Student: This site on cellulose synthase subunit D from Novosphingobium mixes greasy side chains with charged groups and loops rich in polar backbone. How can a minibinder cover such a surface while compensating the polar atoms for the water they lose?

The target sequence is: MKMQAFPQARQNAGEVGVGGLALLALSTAAEVCEGVPEEQARGFFHAIGKRMGALEPLEGVNDASVLRARINAFWQALDWGEVDLAVGKDSIIVEHRDLPNNIAADSEGHWAMMLLAVLEGAYDGWFRVLGSGPALTTTAQWKGNTVELRHGR

The starting binder, 92 residues long, is: GLKEFVKELIELLESEGFSKEVVDFVEDLAKKYAGEYPDDNDSEQTKIQILKKVRKKVKAEAKKDPKNKKALEEAADVIILEVMILMEKISQ

Structure prediction before any mutation:
């Protein structure tokens, strides 16, 4: 039975808890992060995030409940969790929960860093569509298992 | 009314420290576009439309005015953040 010639490899992939596409993305993130300086890797993943976010163009939105619903529908279609938005005087704070961030194979933190940069790119792209100028910045950080993202001054 | 809304916008810009030249330019635009509506048509939706028109012209002016370019771009950012606040009020 040659199936037992591969049982450890299948168990390890299943133990990672991700599908083949996610494992490919993790492996890509690792190659990029190990091959270039961190700022360059973050810029690359930021550009990917902006490309992903452009699939939901968010044109003509004038109601924050509509904004929240369309952003959440986009992430839910990807199985990338859910989002709350808080609008303040100087910034918009995004809380993004239930991201696929607990990956046992990500011991070096490459997936976690890639997710931050991808989210920065996606939200930055969306806020630009809503009218934000280049001086308003988009930065994200892990707060436990939630990403807190700030777009503002 | 919209007259009070324009006054509030100008007070906000003054509080942010913009020059008189920049504030006067925004005030002229805001009064122009607010004048396209009856004064009591001061819903959040109407205010958003006014601010988006103002922001568009402020950004266009920044391209033509190297002296005030940064200040005009910063004023446009303050305006878009106010749009976001109005969007939140609509959602409630």
């Amino acid at each position: 039975m040659k199936m037992q010639a591969f049982p450890q490899a299948r168990q390890n992939a299943g133990e990672v808890g991700v599908g083949g596409l996610a494992l490919l993305a993790l492996s890509t993130a690792a190659e990029v992060c190990e091959g270039v300086p961190e700022e360059q890797a973050r810029g690359f993943f930021h550009a990917i995030g902006k490309r992903m976010g452009a699939l939901e163009p968010l044109e003509g939105v004038n109601d924050a409940s509509v904004l929240r619903a369309r952003i959440n529908a986009f992430w839910q279609a990807l199985d990338w969790g859910e989002v709350d938005l808080a609008v303040g005087k100087d910034s918009i704070i995004v809380e993004h929960r239930d991201l696929p961030n607990n990956i046992a194979a990500d011991s070096e933190g490459h997936w976690a860093m890639m997710l931050l940069a991808v989210l920065e790119g996606a939200y930055d792209g969306w806020f630009r569509v809503l009218g934000s100028g280049p001086a308003l910045t988009t930065t994200a950080q892990w707060k436990g298992n939630t990403v807190e993202l700030r777009h503002g001054r | 009314g919209l007259k009070e809304f324009v006054k509030e916008l100008i007070e906000l810009l003054e509080s942010e420290g913009f020059s008189k030249e920049v504030v006067d330019f925004v005030e002229d635009l805001a009064k122009k576009y607010a004048g396209e509506y009856p004064d009591d048509n001061d819903s959040e939706q109407t205010k958003i439309q006014i601010l988006k028109k103002v922001r568009k012209k402020v950004k266009a002016e920044a391209k033509k005015d190297p002296k005030n370019k940064k200040a005009l771009e910063e004023a446009a950012d303050v305006i878009i953040l106010e749009v976001m606040i109005l969007m939140e009020k609509i959602s409630q």

Tutor: We can compare variants, each against the best design so far, which is the parent sequence. All structures and outcomes here are computed predictions, with no laboratory measurement behind them.

Student: Is predicted binding enhanced by Ile80Asn, in the binder's fourth helix?

Tutor: No, greatly diminished. Ile80 rests against the target's Leu130 and Gly131, whereas the variant has no reliably modelled position on the target. A polar amide probably pays too much to leave water for that greasy spot. Isoleucine stays.

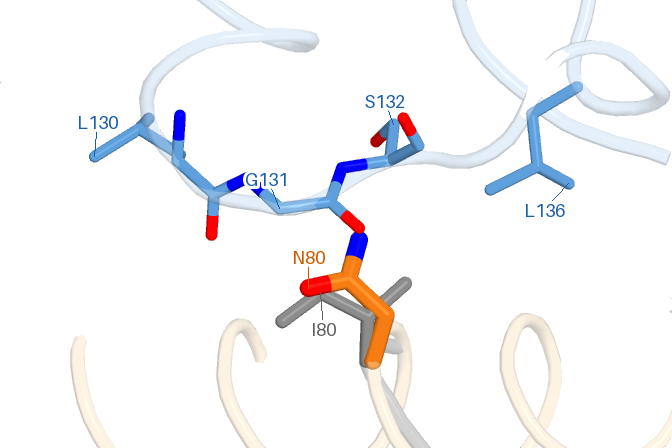
Ile80Asn overlaid on the parent's pose near target Leu130, Gly131 and Leu136, with the old side chain gray, the new one orange and target residues blue. Dashes in these pictures mark polar contacts in a single prediction; the text follows the consensus of the predictions, so the two can differ.

Student: True or false: Leu81Lys, next door, would cost some predicted binding.

Tutor: True, much is lost. Leu81 lies against target Asp90, Leu136 and Arg153; with lysine, the docking becomes uncertain. Lysine could pair with Asp90, but poorer hydrophobic contact and repulsion from Arg153 may outweigh that. Leucine remains.

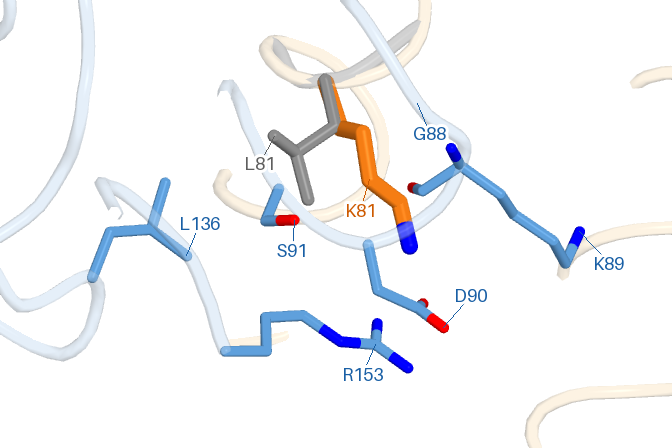
Leu81Lys overlaid on the parent's pose near target Asp90, Leu136 and Arg153.

Student: Tell me plainly whether Lys59Gln, in the third helix, helps or harms.

Tutor: It helps predicted binding and enters the parent sequence. Lys59 has no consistent partner, while glutamine grazes target Gly133. Binder Ile85 also loses contact with target Gly88. A neutral amide may suit the nearby loop, though these contacts hardly explain the gain.

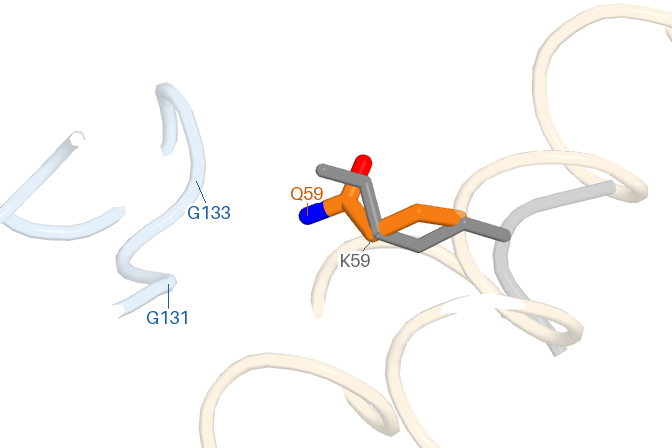
Lys59Gln beside target Gly131 and Gly133.

Student: Suppose someone swaps in Gln49Thr, in the same helix. Is that an upgrade?

Tutor: No, more of a wash in the prediction. Gln49 only brushes target Asn62, and threonine makes no lasting contact, so little seems to be at stake. Glutamine is kept.

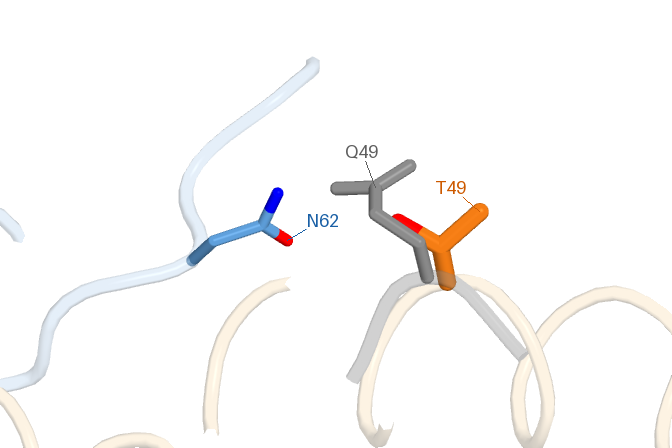
Gln49Thr near target Asn62.

Student: Does Ile90Val, near the end of the fourth helix, enhance modelled binding?

Tutor: Yes, greatly, and it is carried forward. Both residues sit against target Asp63, so the contacts leave the gain unexplained. Valine, one carbon smaller, may simply fit more comfortably.

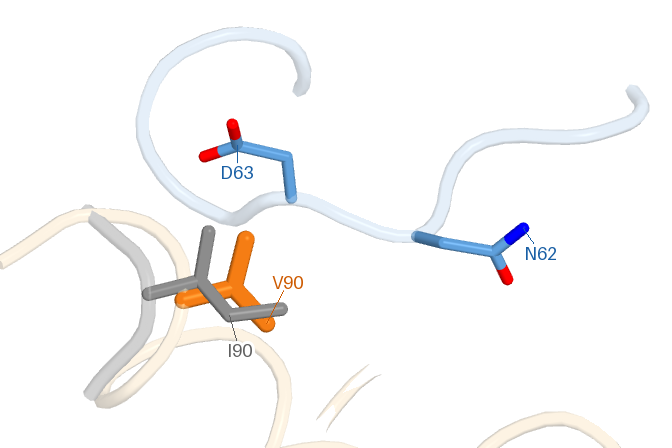
Ile90Val beside target Asn62 and Asp63.

Student: True or false: the same trim in the third helix, Ile48Val, would cost binding.

Tutor: True, the predicted loss is large, so Ile48 stays. Either side chain meets target Asn62, but with valine, binder Met87 no longer packs against target Ala64. Perhaps isoleucine's extra reach helps seat the binder along this stretch.

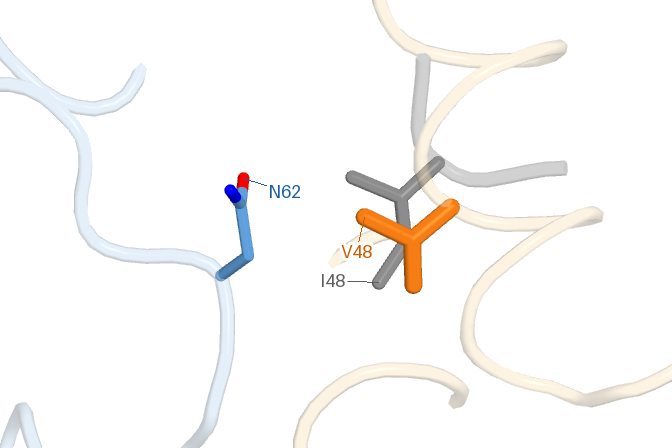
Ile48Val beside target Asn62.

Student: Does Val90Ser help or harm?

Tutor: It harms predicted binding, and valine is retained. Valine's packing against target Asp63 dwindles to a glancing touch, although binder Gln45 gains a hydrogen bond to the backbone of target Asn62. Taken with isoleucine, this suggests that the position prefers compact nonpolar bulk.

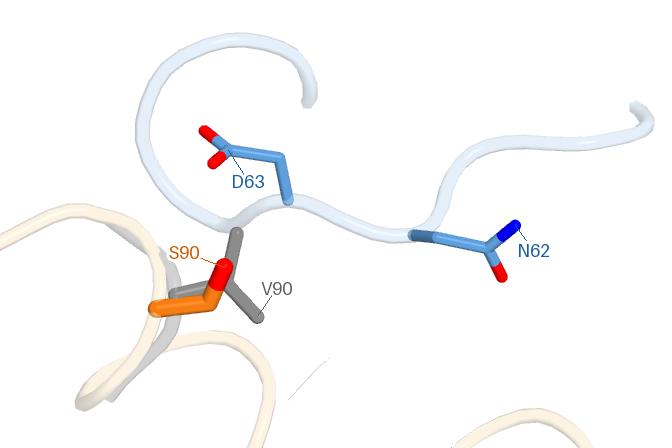
Val90Ser near target Asn62 and Asp63.

Student: Would Glu16Tyr, in the first helix, be an upgrade?

Tutor: No, a steep predicted downgrade. Glu16 forms a salt bridge with target Arg153, and the tyrosine variant cannot be placed with confidence. Losing the charge pair is a likely cause, though the ring's bulk could contribute. Glutamate stays.

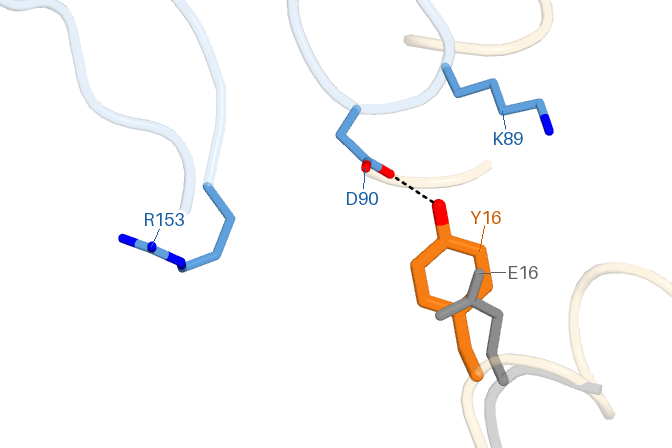
Glu16Tyr overlaid on the parent's pose near target Lys89, Asp90 and Arg153.

Student: Is binding enhanced by Ser91Ala, at the tip of the fourth helix?

Tutor: No, it is predicted to fall sharply, so serine remains. Both residues nestle against target Ala64 and Ser65. The replacement removes only a hydroxyl, and the contacts do not reveal why that matters.

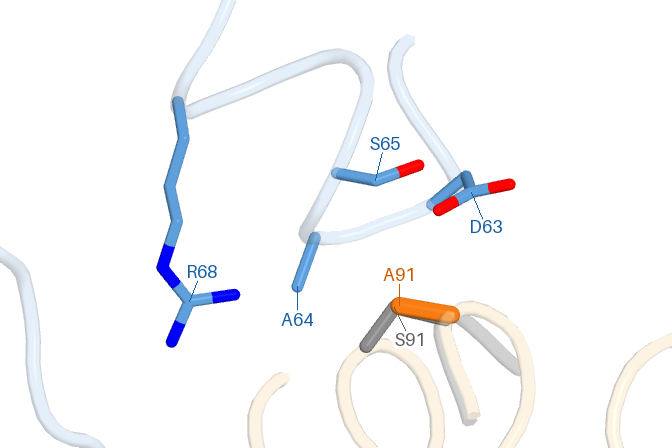
Ser91Ala among target Asp63, Ala64, Ser65 and Arg68.

Student: True or false: Met84Ile, farther back along that helix, would sacrifice some binding.

Tutor: True, computed binding drops, and methionine is kept. Met84 reaches target Ile92 and Leu130; isoleucine keeps Ile92 but trades Leu130 for Val87. Both are hydrophobic, so shape probably decides it, with a flexible chain settling in better than one branched near the backbone.

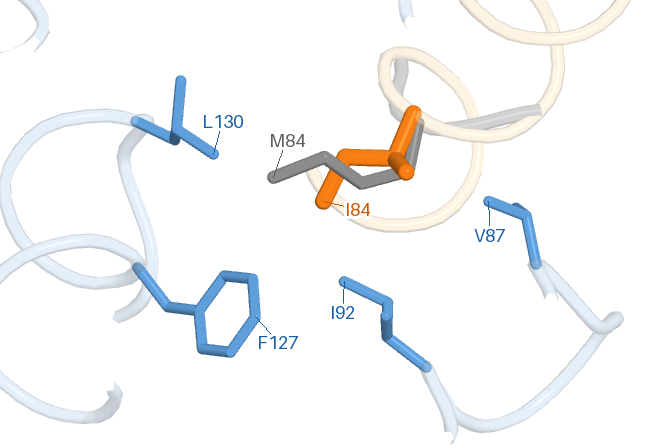
Met84Ile among target Val87, Ile92, Phe127 and Leu130.

Student: Tell me whether Ile80Phe helps or harms.

Tutor: It helps predicted binding greatly and joins the parent sequence. The ring keeps isoleucine's contacts with target Leu130 and Gly131 and adds Ile92, Phe127, Ser132 and Leu136. It seems to fill a hydrophobic hollow more completely, which also fits asparagine's poor showing. Binder Gln59 and Asp77 gain hydrogen bonds to the backbone of target Gly131 and Ala135, respectively. In exchange, binder Leu81 parts from target Arg153, and binder Met84 from target Leu130.

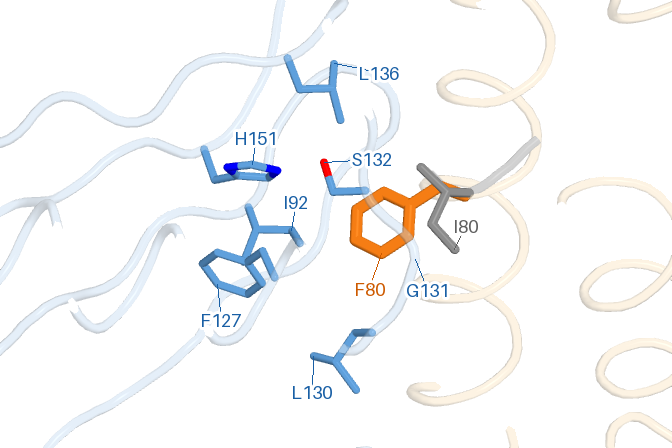
Ile80Phe among target Ile92, Phe127, Leu130, Gly131, Ser132 and Leu136.

Student: Suppose Met87Asn goes into the fourth helix. An upgrade?

Tutor: No, a modelled downgrade, so methionine stays. Met87 spans target Val61, Asn62, Asp63 and Ala64. Asparagine preserves the backbone-to-backbone hydrogen bond with Ala64 but misses Val61, and binder Lys52 loses its hydrogen bond to that valine's backbone. The shorter, polar side chain apparently cannot cover the whole stretch.

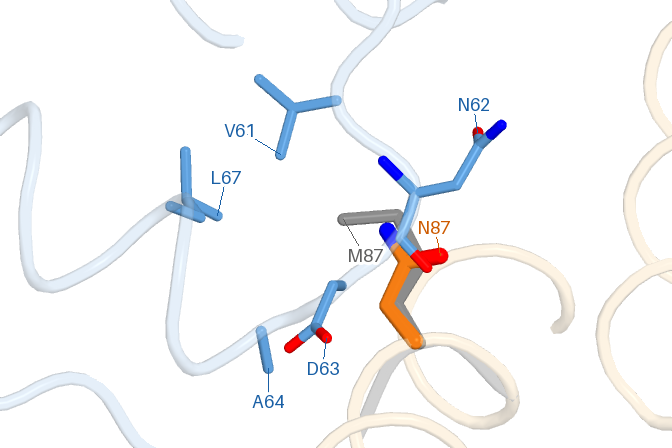
Met87Asn beside target Val61, Asn62, Asp63 and Ala64.

Student: Does Asp77Glu, earlier in that helix, enhance binding?

Tutor: No, expected binding is diminished, and aspartate is retained. Asp77 hydrogen-bonds to the backbone of target Gly133, Ala135 and Leu136. Glutamate still touches the latter two but makes none of those bonds, and binder Gln59 loses its bond to target Gly131. The charge is unchanged, so the extra carbon probably pushes the carboxylate out of alignment.

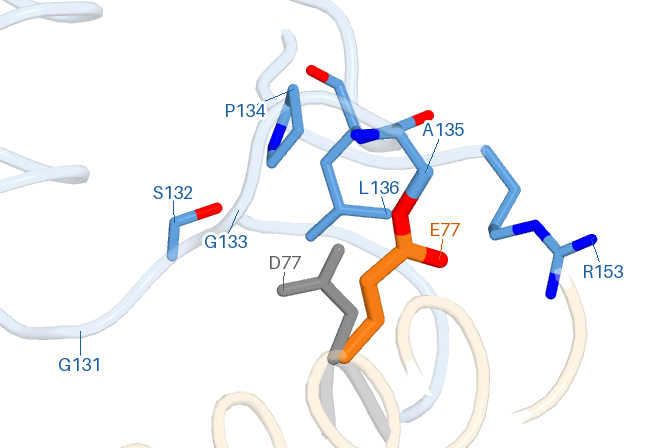
Asp77Glu beside the target loop from Gly131 to Leu136.

Student: True or false: Met87Asp would cost binding.

Tutor: True, a great deal in the prediction, so methionine again stays. Aspartate contacts only target Asp63 and Ala64, and the backbone hydrogen bond disappears. Binder Lys52, Phe80 and Glu88 also lose contacts with target Val61, Phe127 and Ala64, respectively. Repulsion from Asp63 may explain why this trial costs more than the similarly sized asparagine.

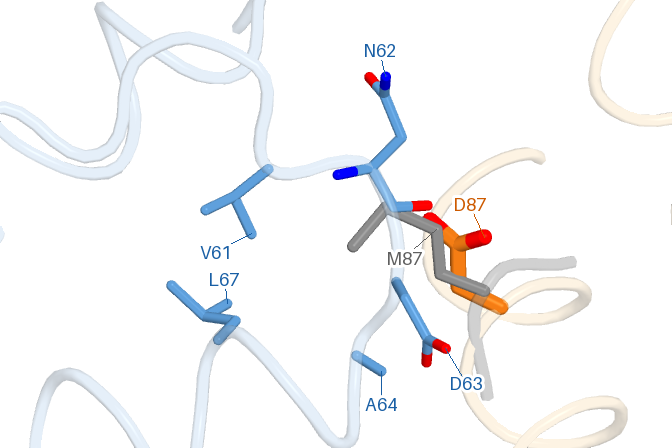
Met87Asp beside target Val61, Asn62, Asp63 and Ala64.

Student: Does Glu74Asp, also in the fourth helix, help or harm predicted binding?

Tutor: Neither, really, and glutamate remains. Both acids just skim target Ala135. Binder Leu81 regains target Arg153, while binder Glu73 loses target Pro134 and binder Asp77 loses target Ala135. This peripheral position seems to tolerate either length.

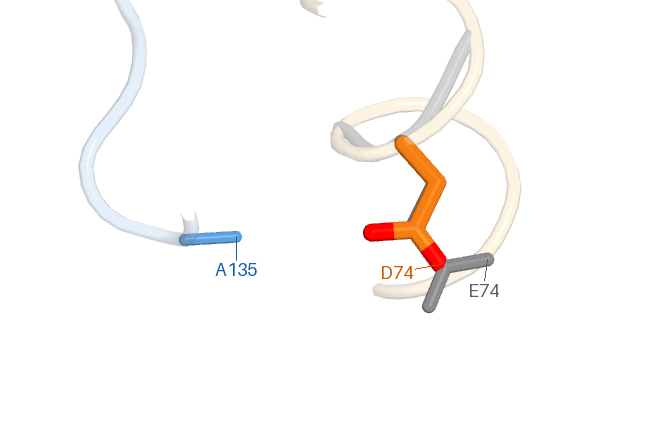
Glu74Asp near target Ala135.

Student: Which design ranks best overall?

Tutor: The one carrying Lys59Gln + Ile80Phe + Ile90Val. Its predicted binding is far better than the starting design's, and its interface is modelled with confidence.

Its sequence is: GLKEFVKELIELLESEGFSKEVVDFVEDLAKKYAGEYPDDNDSEQTKIQILKKVRKKVQAEAKKDPKNKKALEEAADVIFLEVMILMEKVSQ

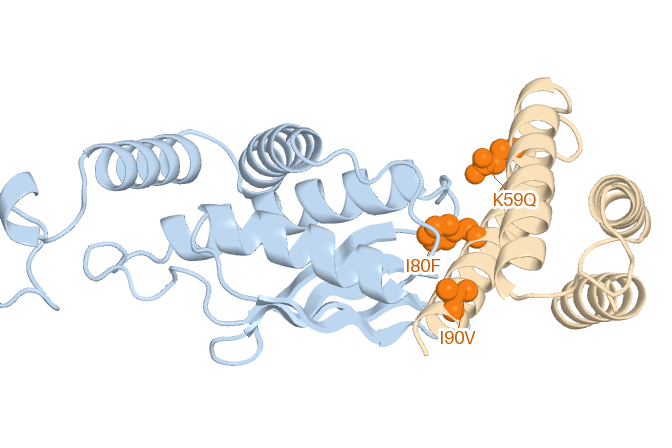
The whole final complex, with the target pale blue, the binder pale orange and the side chains from Lys59Gln + Ile80Phe + Ile90Val as orange spheres.

Student: What does this target want from a binder, then?

Tutor: The predictions favor a hydrophobic face on the binder's fourth helix: aromatic Phe80 in the hollow by target Phe127, nonpolar Leu81, flexible methionines at 84 and 87, and compact Val90. Around that face, they favor a short acid at binder position 77 to engage loop backbone, glutamine at 59 beside the same loop, and Glu16 to pair with target Arg153 and Lys89. Binder Ile48 and Ser91 are also strongly preferred to the alternatives tried, for less obvious reasons. Binder Lys52 and Arg55 supply hydrogen bonds, and Glu88 a salt bridge to target Arg68, though no trial tests them. Positions 49 and 74 appear more forgiving.

The predictions disfavor polar or charged replacements on the hydrophobic face, including an acid next to target Asp63. They also warn against assuming that a conservative replacement is harmless, since one carbon fewer at binder position 48, one more at 77 or a missing hydroxyl at 91 each weakens modelled binding.